# Side-chain swaps in a minibinder against a polyketide cyclase

Target, a polyketide cyclase from Actinomycetota: MIELQESREIACPAARVWAVVADYGQDPRWREGVETMVPSPEGIVGVGTTTAEVMRFAGRTYRNGGEVVRVEPGRSFGWRTTSGIDAEGGRLVEPLGADRCRFTFQVRVTPRATSERLLEPVLRWLLRRSIRADLRRLAALCGS

Starting minibinder: SKEEEEEAFYRNFRREHPDLAEEMYPPFVSVMHRLFGPGLSEEELERGFRRFLSESPFFALLF

Modelled complex:
Amino acid sequence: MIELQESREIACPAARVWAVVADYGQDPRWREGVETMVPSPEGIVGVGTTTAEVMRFAGRTYRNGGEVVRVEPGRSFGWRTTSGIDAEGGRLVEPLGADRCRFTFQVRVTPRATSERLLEPVLRWLLRRSIRADLRRLAALCGS
Amino acid sequence: SKEEEEEAFYRNFRREHPDLAEEMYPPFVSVMHRLFGPGLSEEELERGFRRFLSESPFFALLF
Repeated sequence: MIELQESREIACPAARVWAVVADYGQDPRWREGVETMVPSPEGIVGVGTTTAEVMRFAGRTYRNGGEVVRVEPGRSFGWRTTSGIDAEGGRLVEPLGADRCRFTFQVRVTPRATSERLLEPVLRWLLRRSIRADLRRLAALCGS
Repeated sequence: SKEEEEEAFYRNFRREHPDLAEEMYPPFVSVMHRLFGPGLSEEELERGFRRFLSESPFFALLF
């Protein structure tokens, strides 16, 4: 079991970050490798929102399905995968003032293969690095 | 073959993400030494790395 929580302060109002991170259709703008991300229904998440994601990486295509399982409007939501990689997590936005907030990305991944379980430290490092890079892109997207 | 697929994926990975490949190898080697001892050859380590990368689902984490 790999558990990670990564945070970044962003120089913009919490509502602006929420409008981006709670709308899965915008994920390709800040998450690298996402070819398409289609929430149903479209727009800001609600409990029961489903997602169909296609990612391309190094010449391969990966497909993940997901579902939103909890929502605190304007503040946070939780999700789990329904197909593809076995994961769950959350996205949280905390106001730090009128023009500053902290975004937190939470993920818990359950490795399936024996080789993945043995190499959990490398997978954890990869995941942390990838999330931090995406958070930098999110901050740039929202803080301009 | 499976090995050919692993090599093709590795070539694409290195081309598209050379900095990531360079950064991942040392921690991979560290884990391999812990699990199997320091006697692994460079060739064995590199082949194992290509297989690990090819089999990893973690490149598809997007939530």

All structures and binding outcomes described here were computed, and none was measured.

## 1. Position 16

With methionine in place of Glu16, the design was predicted to match the starting minibinder. On the binder's first helix, glutamate had hydrogen-bonded to the backbone of target Ala58, whereas methionine rested against that residue. Binder Asn12 also lost its bond there, so nonpolar contact may have offset lost polar contact. The starting sequence remained the current lead.

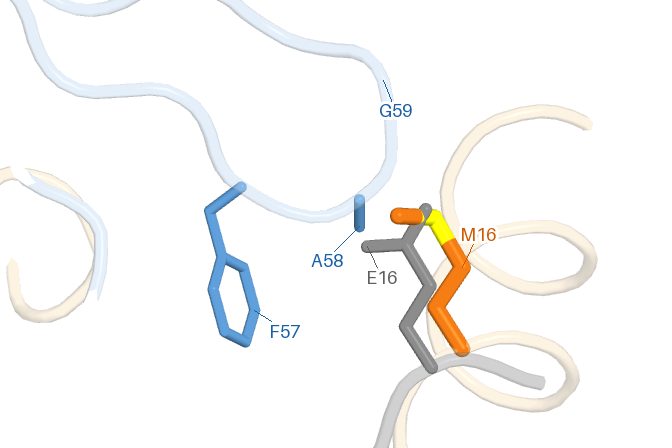
Methionine (orange) in place of Glu16 (gray), with target Phe57, Ala58 and Gly59 (blue). Only one of the repeated predictions is pictured each time, with dashes for its possible hydrogen bonds; the description keeps to bonds found in a majority of the models.

## 2. Positions 12 and 16

When leucine was put in place of Asn12 and arginine in place of Glu16, predicted binding went down. Both original residues had hydrogen-bonded to the backbone of target Ala58. The variant could not be placed reliably on the target, leaving the cause unresolved, and neither swap was kept.

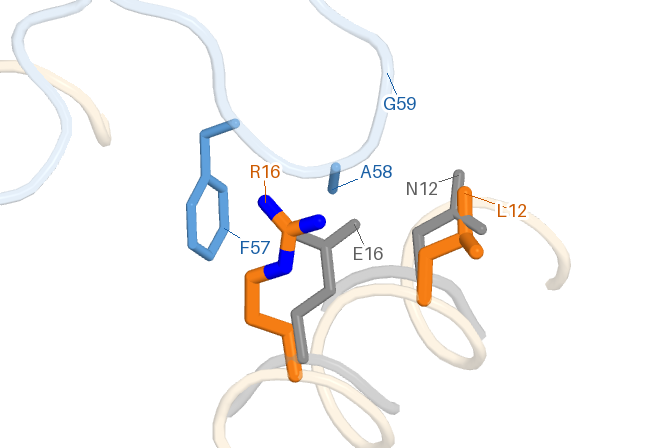
Leucine in place of Asn12 and arginine in place of Glu16, near target Phe57, Ala58 and Gly59.

## 3. Positions 9 and 13

For valine in place of Phe9 and glycine in place of Phe13, the predicted consequence for complex formation was a loss. Both first-helix rings had lain against target Phe57, with binder Phe9 also reaching target Ala58 and Arg60. No dependable pose emerged, but lost aromatic packing or a helix loosened by glycine could have been responsible.

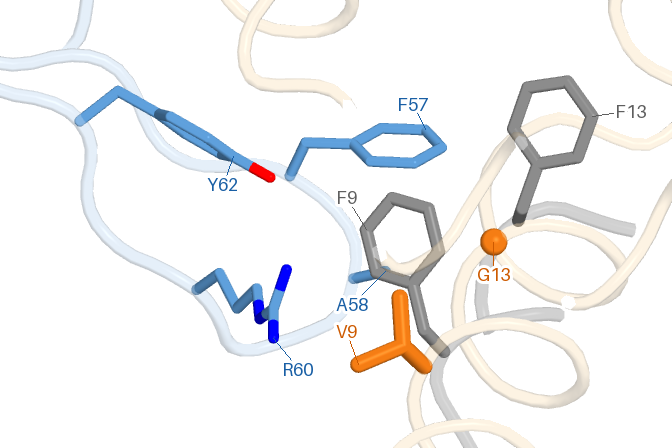
Valine in place of Phe9 and glycine in place of Phe13, with target Phe57, Ala58, Arg60 and Tyr62.

## 4. Position 16

Binding was modelled with tyrosine in place of Glu16, and the result was near parity with the current lead. Like methionine, tyrosine traded the hydrogen bond to target Ala58 for packing, suggesting that this bond was dispensable. Glutamate was retained.

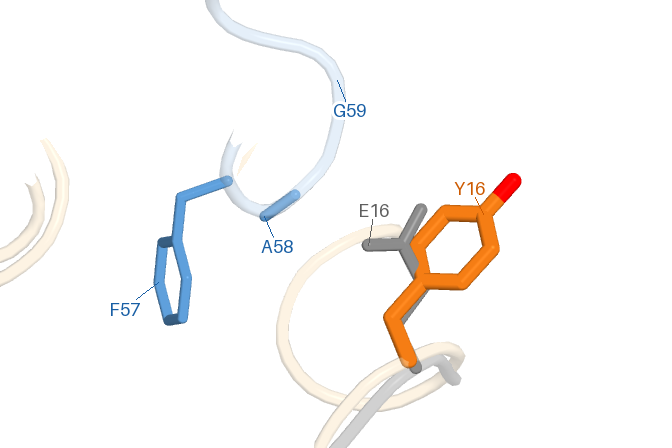
Tyrosine in place of Glu16, beside target Phe57, Ala58 and Gly59.

## 5. Positions 31 and 58

With glutamine in place of Val31 and glycine in place of Phe58, the design was predicted to outperform the current lead. On the second helix, glutamine preserved valine's contacts with target Leu119, Pro121 and Val122 and added a hydrogen bond to the backbone of target Leu118. On the third, glycine gave up the ring's packing against target Ile2, Ile85, Val109 and Leu123, and only grazed the surface. The new bond or the reduced bulk may have helped, and both swaps were carried forward.

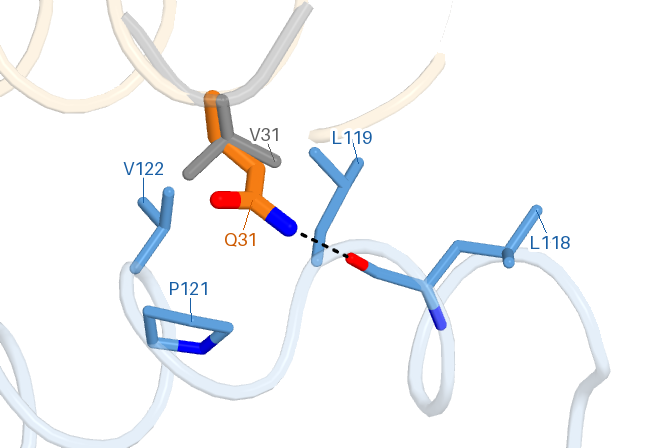
Glutamine in place of Val31, with target Leu118, Leu119, Pro121 and Val122.

## 6. Positions 9 and 52

Putting methionine in place of Phe9 and isoleucine in place of Phe52 lowered predicted binding. Methionine kept the same partners as the ring it replaced. Isoleucine, on the third helix, still met target Leu119 but exchanged target Val122 and Leu123 for the polar Ser115 and Glu116. A poorer hydrophobic match was plausible, although the swaps were not separated.

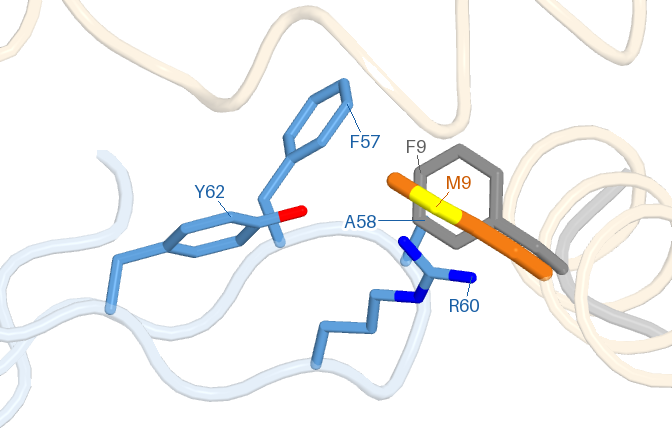
Methionine in place of Phe9, with target Phe57, Ala58, Arg60 and Tyr62.

## 7. Positions 12 and 57

Arginine in place of Asn12, together with isoleucine in place of Pro57, brought a predicted gain in complex formation. Arginine lost the hydrogen bond to target Ala58 and lay against target Ala58 and Gly59, near the like charge of target Arg56. Proline had touched target Glu116, whereas isoleucine reached the hydrophobic target residues Phe57 and Leu126.

Binder Phe59 meanwhile moved from target Phe57 and Tyr62 to target Val109, Pro111 and Glu116. Replacing proline may have let the third helix reseat, though neither swap was tested alone. Both entered the current lead.

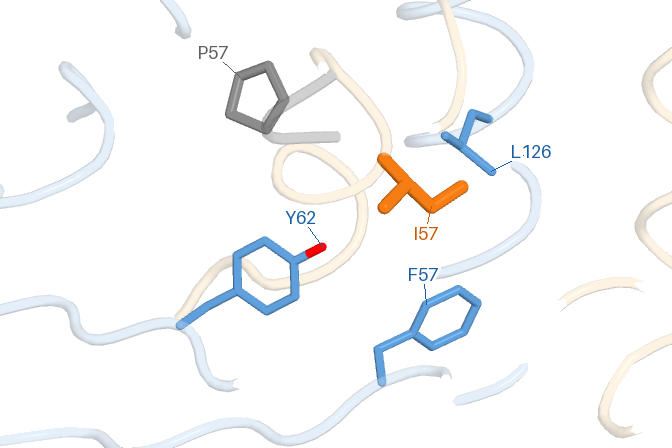
Isoleucine in place of Pro57, with the old binder laid onto the new pose beside target Phe57, Tyr62 and Leu126.

## 8. Position 60

Binding was computed for glycine in place of Ala60 and came out about level with the current lead. This third-helix position lost its contact with target Leu126 but kept its backbone hydrogen bond to target Ser130. The methyl group apparently contributed little, and the swap was not adopted.

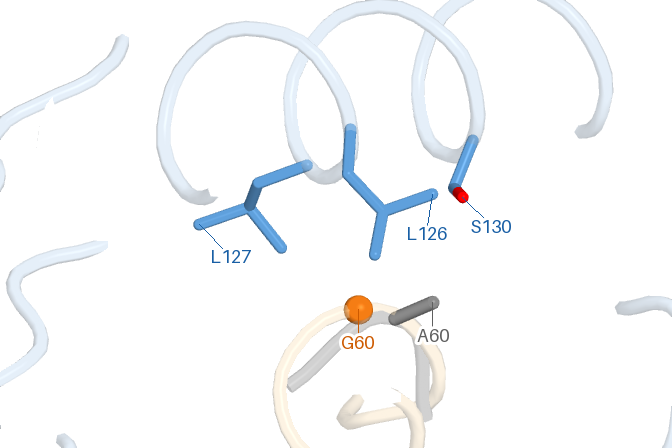
Glycine in place of Ala60, with target Leu126, Leu127 and Ser130.

## 9. Positions 35 and 59

Against a design with phenylalanine in place of Leu35 and lysine in place of Phe59, the current lead was predicted to remain the better binder. Position 35, on the second helix, still touched target Leu118. Lysine formed a salt bridge with target Glu116 and met target Ile85, but lacked the ring's contacts with target Val109, Pro111 and Leu123. The salt bridge may not have repaid the cost of placing a charge in largely nonpolar surroundings, although the other swap could also have contributed.

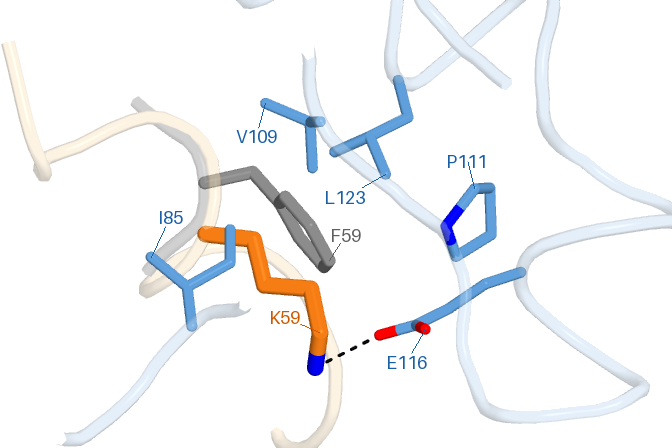
Lysine in place of Phe59, among target Ile85, Val109, Pro111, Glu116 and Leu123.

## 10. Position 59

When leucine alone was put in place of Phe59, predicted binding went up. Leucine kept the contacts with target Pro111 and Glu116 and exchanged target Val109 and Leu123 for Ile85, while binder Ser56 settled against target Leu123. A smaller, uncharged hydrophobic side chain seemed to fit this site better. This design became the current lead.

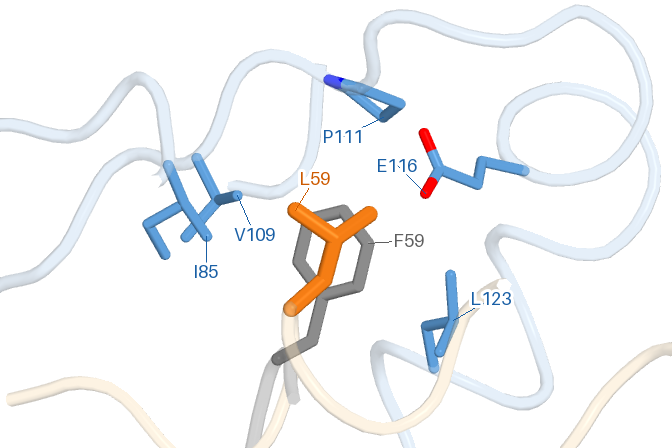
Leucine in place of Phe59, among target Ile85, Val109, Pro111, Glu116 and Leu123.

## 11. Position 60

Glycine in place of Ala60, now alongside binder Leu59, made no appreciable difference to predicted complex formation. Packing against target Leu126 gave way to a backbone hydrogen bond with target Ser130. The methyl group again appeared dispensable, and the current lead was unchanged.

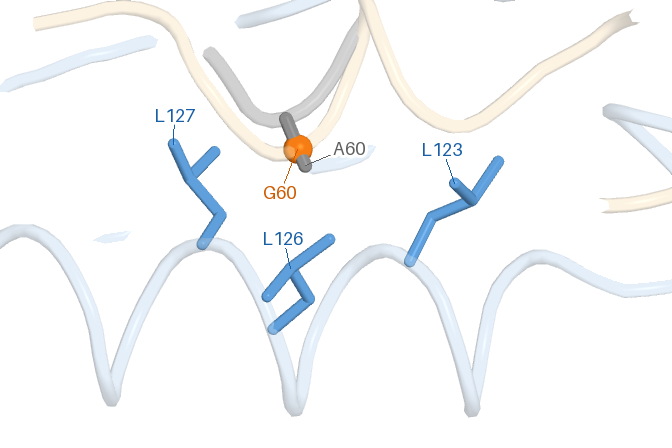
Glycine in place of Ala60, with target Leu123, Leu126 and Leu127.

## 12. Position 48

Binding was modelled with leucine in place of Gly48, giving approximate parity with the current lead. Neither residue made steady contact with the target from this third-helix position, which probably explained the indifference. Glycine stayed.

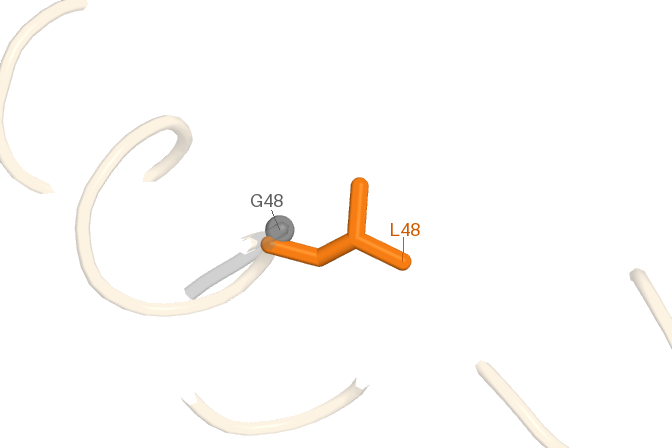
Leucine in place of Gly48, with no target residue close enough to be drawn.

## 13. Positions 12 and 55

With methionine in place of Arg12 and glutamine in place of Glu55, the design was expected to roughly match the current lead. Methionine removed the charge near target Arg56 and touched target Ala58 but no longer Gly59. Position 55, on the third helix, only brushed target Ser115 and Glu116 in either form. Relieving the apparent repulsion brought no evident benefit in this pairing, and neither swap was kept.

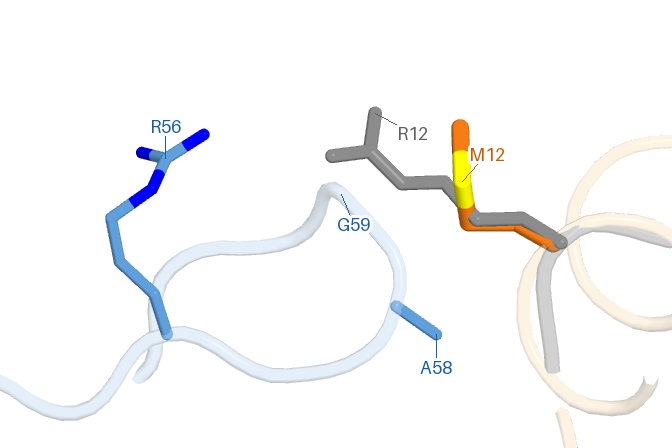
Methionine in place of Arg12, with target Arg56, Ala58 and Gly59.

## 14. Positions 23 and 28

When proline was put in place of Glu23 and leucine in place of Phe28, predicted binding fell sharply. Glutamate had lain against target Trp125 and formed a salt bridge with target Arg129, while phenylalanine had met target Leu119. The variant's pose was too uncertain to interpret. Proline cannot form that bridge and may have distorted the second helix, but its effect was not separable from the loss of the ring.

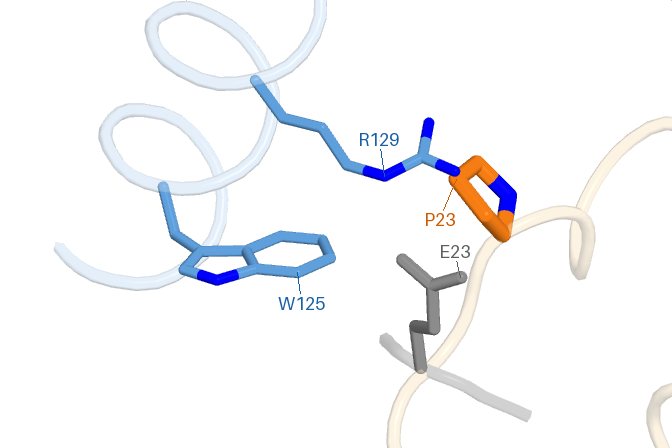
Proline in place of Glu23, with the variant laid onto the earlier design's pose near target Trp125 and Arg129.

## 15. Position 52

For tyrosine in place of Phe52, the computed effect on complex formation was a loss. Tyrosine still lay against target Leu119 and Val122 and hydrogen-bonded to the backbone of target Leu119 and Leu123, but packing against the latter disappeared. The bonds probably did not compensate for stripping water from a hydroxyl in a hydrophobic patch. The isoleucine design had lost the same packing contact.

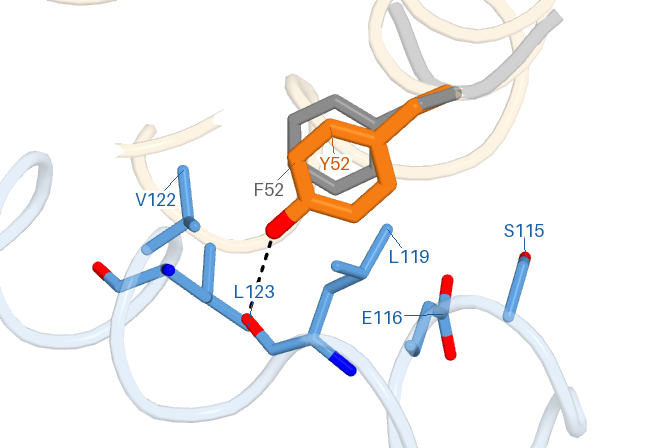
Tyrosine in place of Phe52, with target Ser115, Glu116, Leu119, Val122 and Leu123.

## 16. Positions 31 and 59

Binding was modelled with arginine in place of Gln31 and glycine in place of Leu59, and the result was a large loss relative to the current lead. Arginine reproduced glutamine's contacts, including the bond to target Leu118. Glycine surrendered leucine's packing against target Ile85, Pro111 and Glu116, leaving only glancing contact. The emptied site was the likelier cause, though a cost from arginine was not excluded.

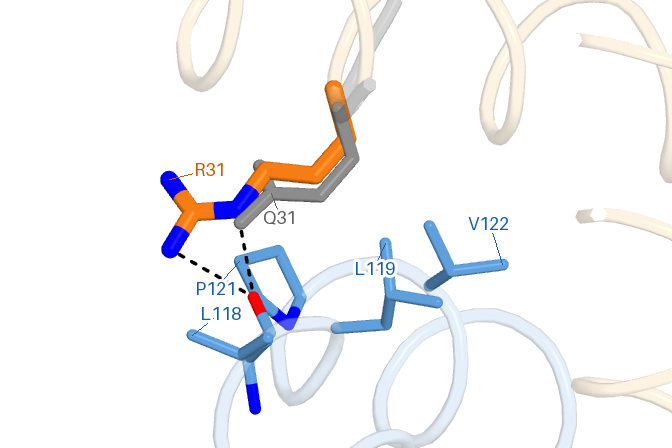
Arginine in place of Gln31, with target Leu118, Leu119, Pro121 and Val122.

## Final design and target preferences

Design 10 was the best overall and was predicted to bind far better than the start, with a confidently modelled interface. It carried Arg12, Gln31, Ile57, Gly58 and Leu59.

Final sequence: SKEEEEEAFYRRFRREHPDLAEEMYPPFVSQMHRLFGPGLSEEELERGFRRFLSESIGLALLF

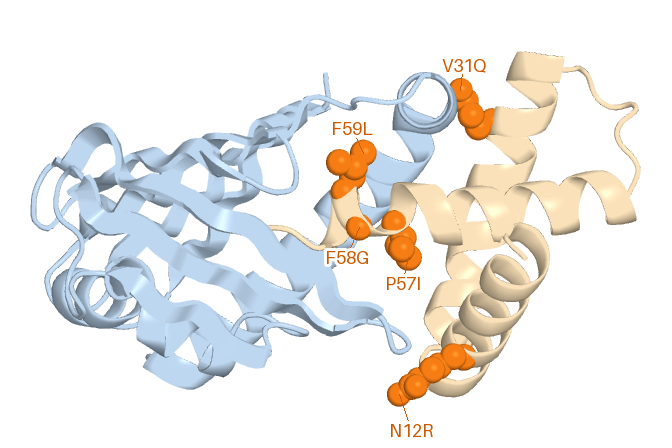
The final complex, with the target pale blue, the binder pale orange and side chains differing from the start as orange spheres.

The predictions favored a largely hydrophobic interface. Binder Phe9, Phe13, Ile57 and Leu61 gathered around target Phe57, while binder Leu20, Met24, Phe28 and Phe52 covered the target's helical face from Leu119 to Leu126. Polar support came from binder Glu23, paired with target Arg129, and binder Gln31, which combined packing with a bond to the target backbone. In the third helix, leucine was preferred to phenylalanine at position 59, whereas Ile57 and Gly58, like Arg12 and Gln31 elsewhere in the binder, were favored only within paired swaps.

Binder positions 16, 48 and 60 tolerated the single swaps tried without predicted gain. The predictions argued against a hydroxyl on binder Phe52 and, less certainly because the swaps were paired, against removing the first-helix rings, proline at position 23, and lysine or glycine at position 59. An added hydrogen bond or salt bridge did not ensure better predicted binding when hydrophobic packing was given up for it.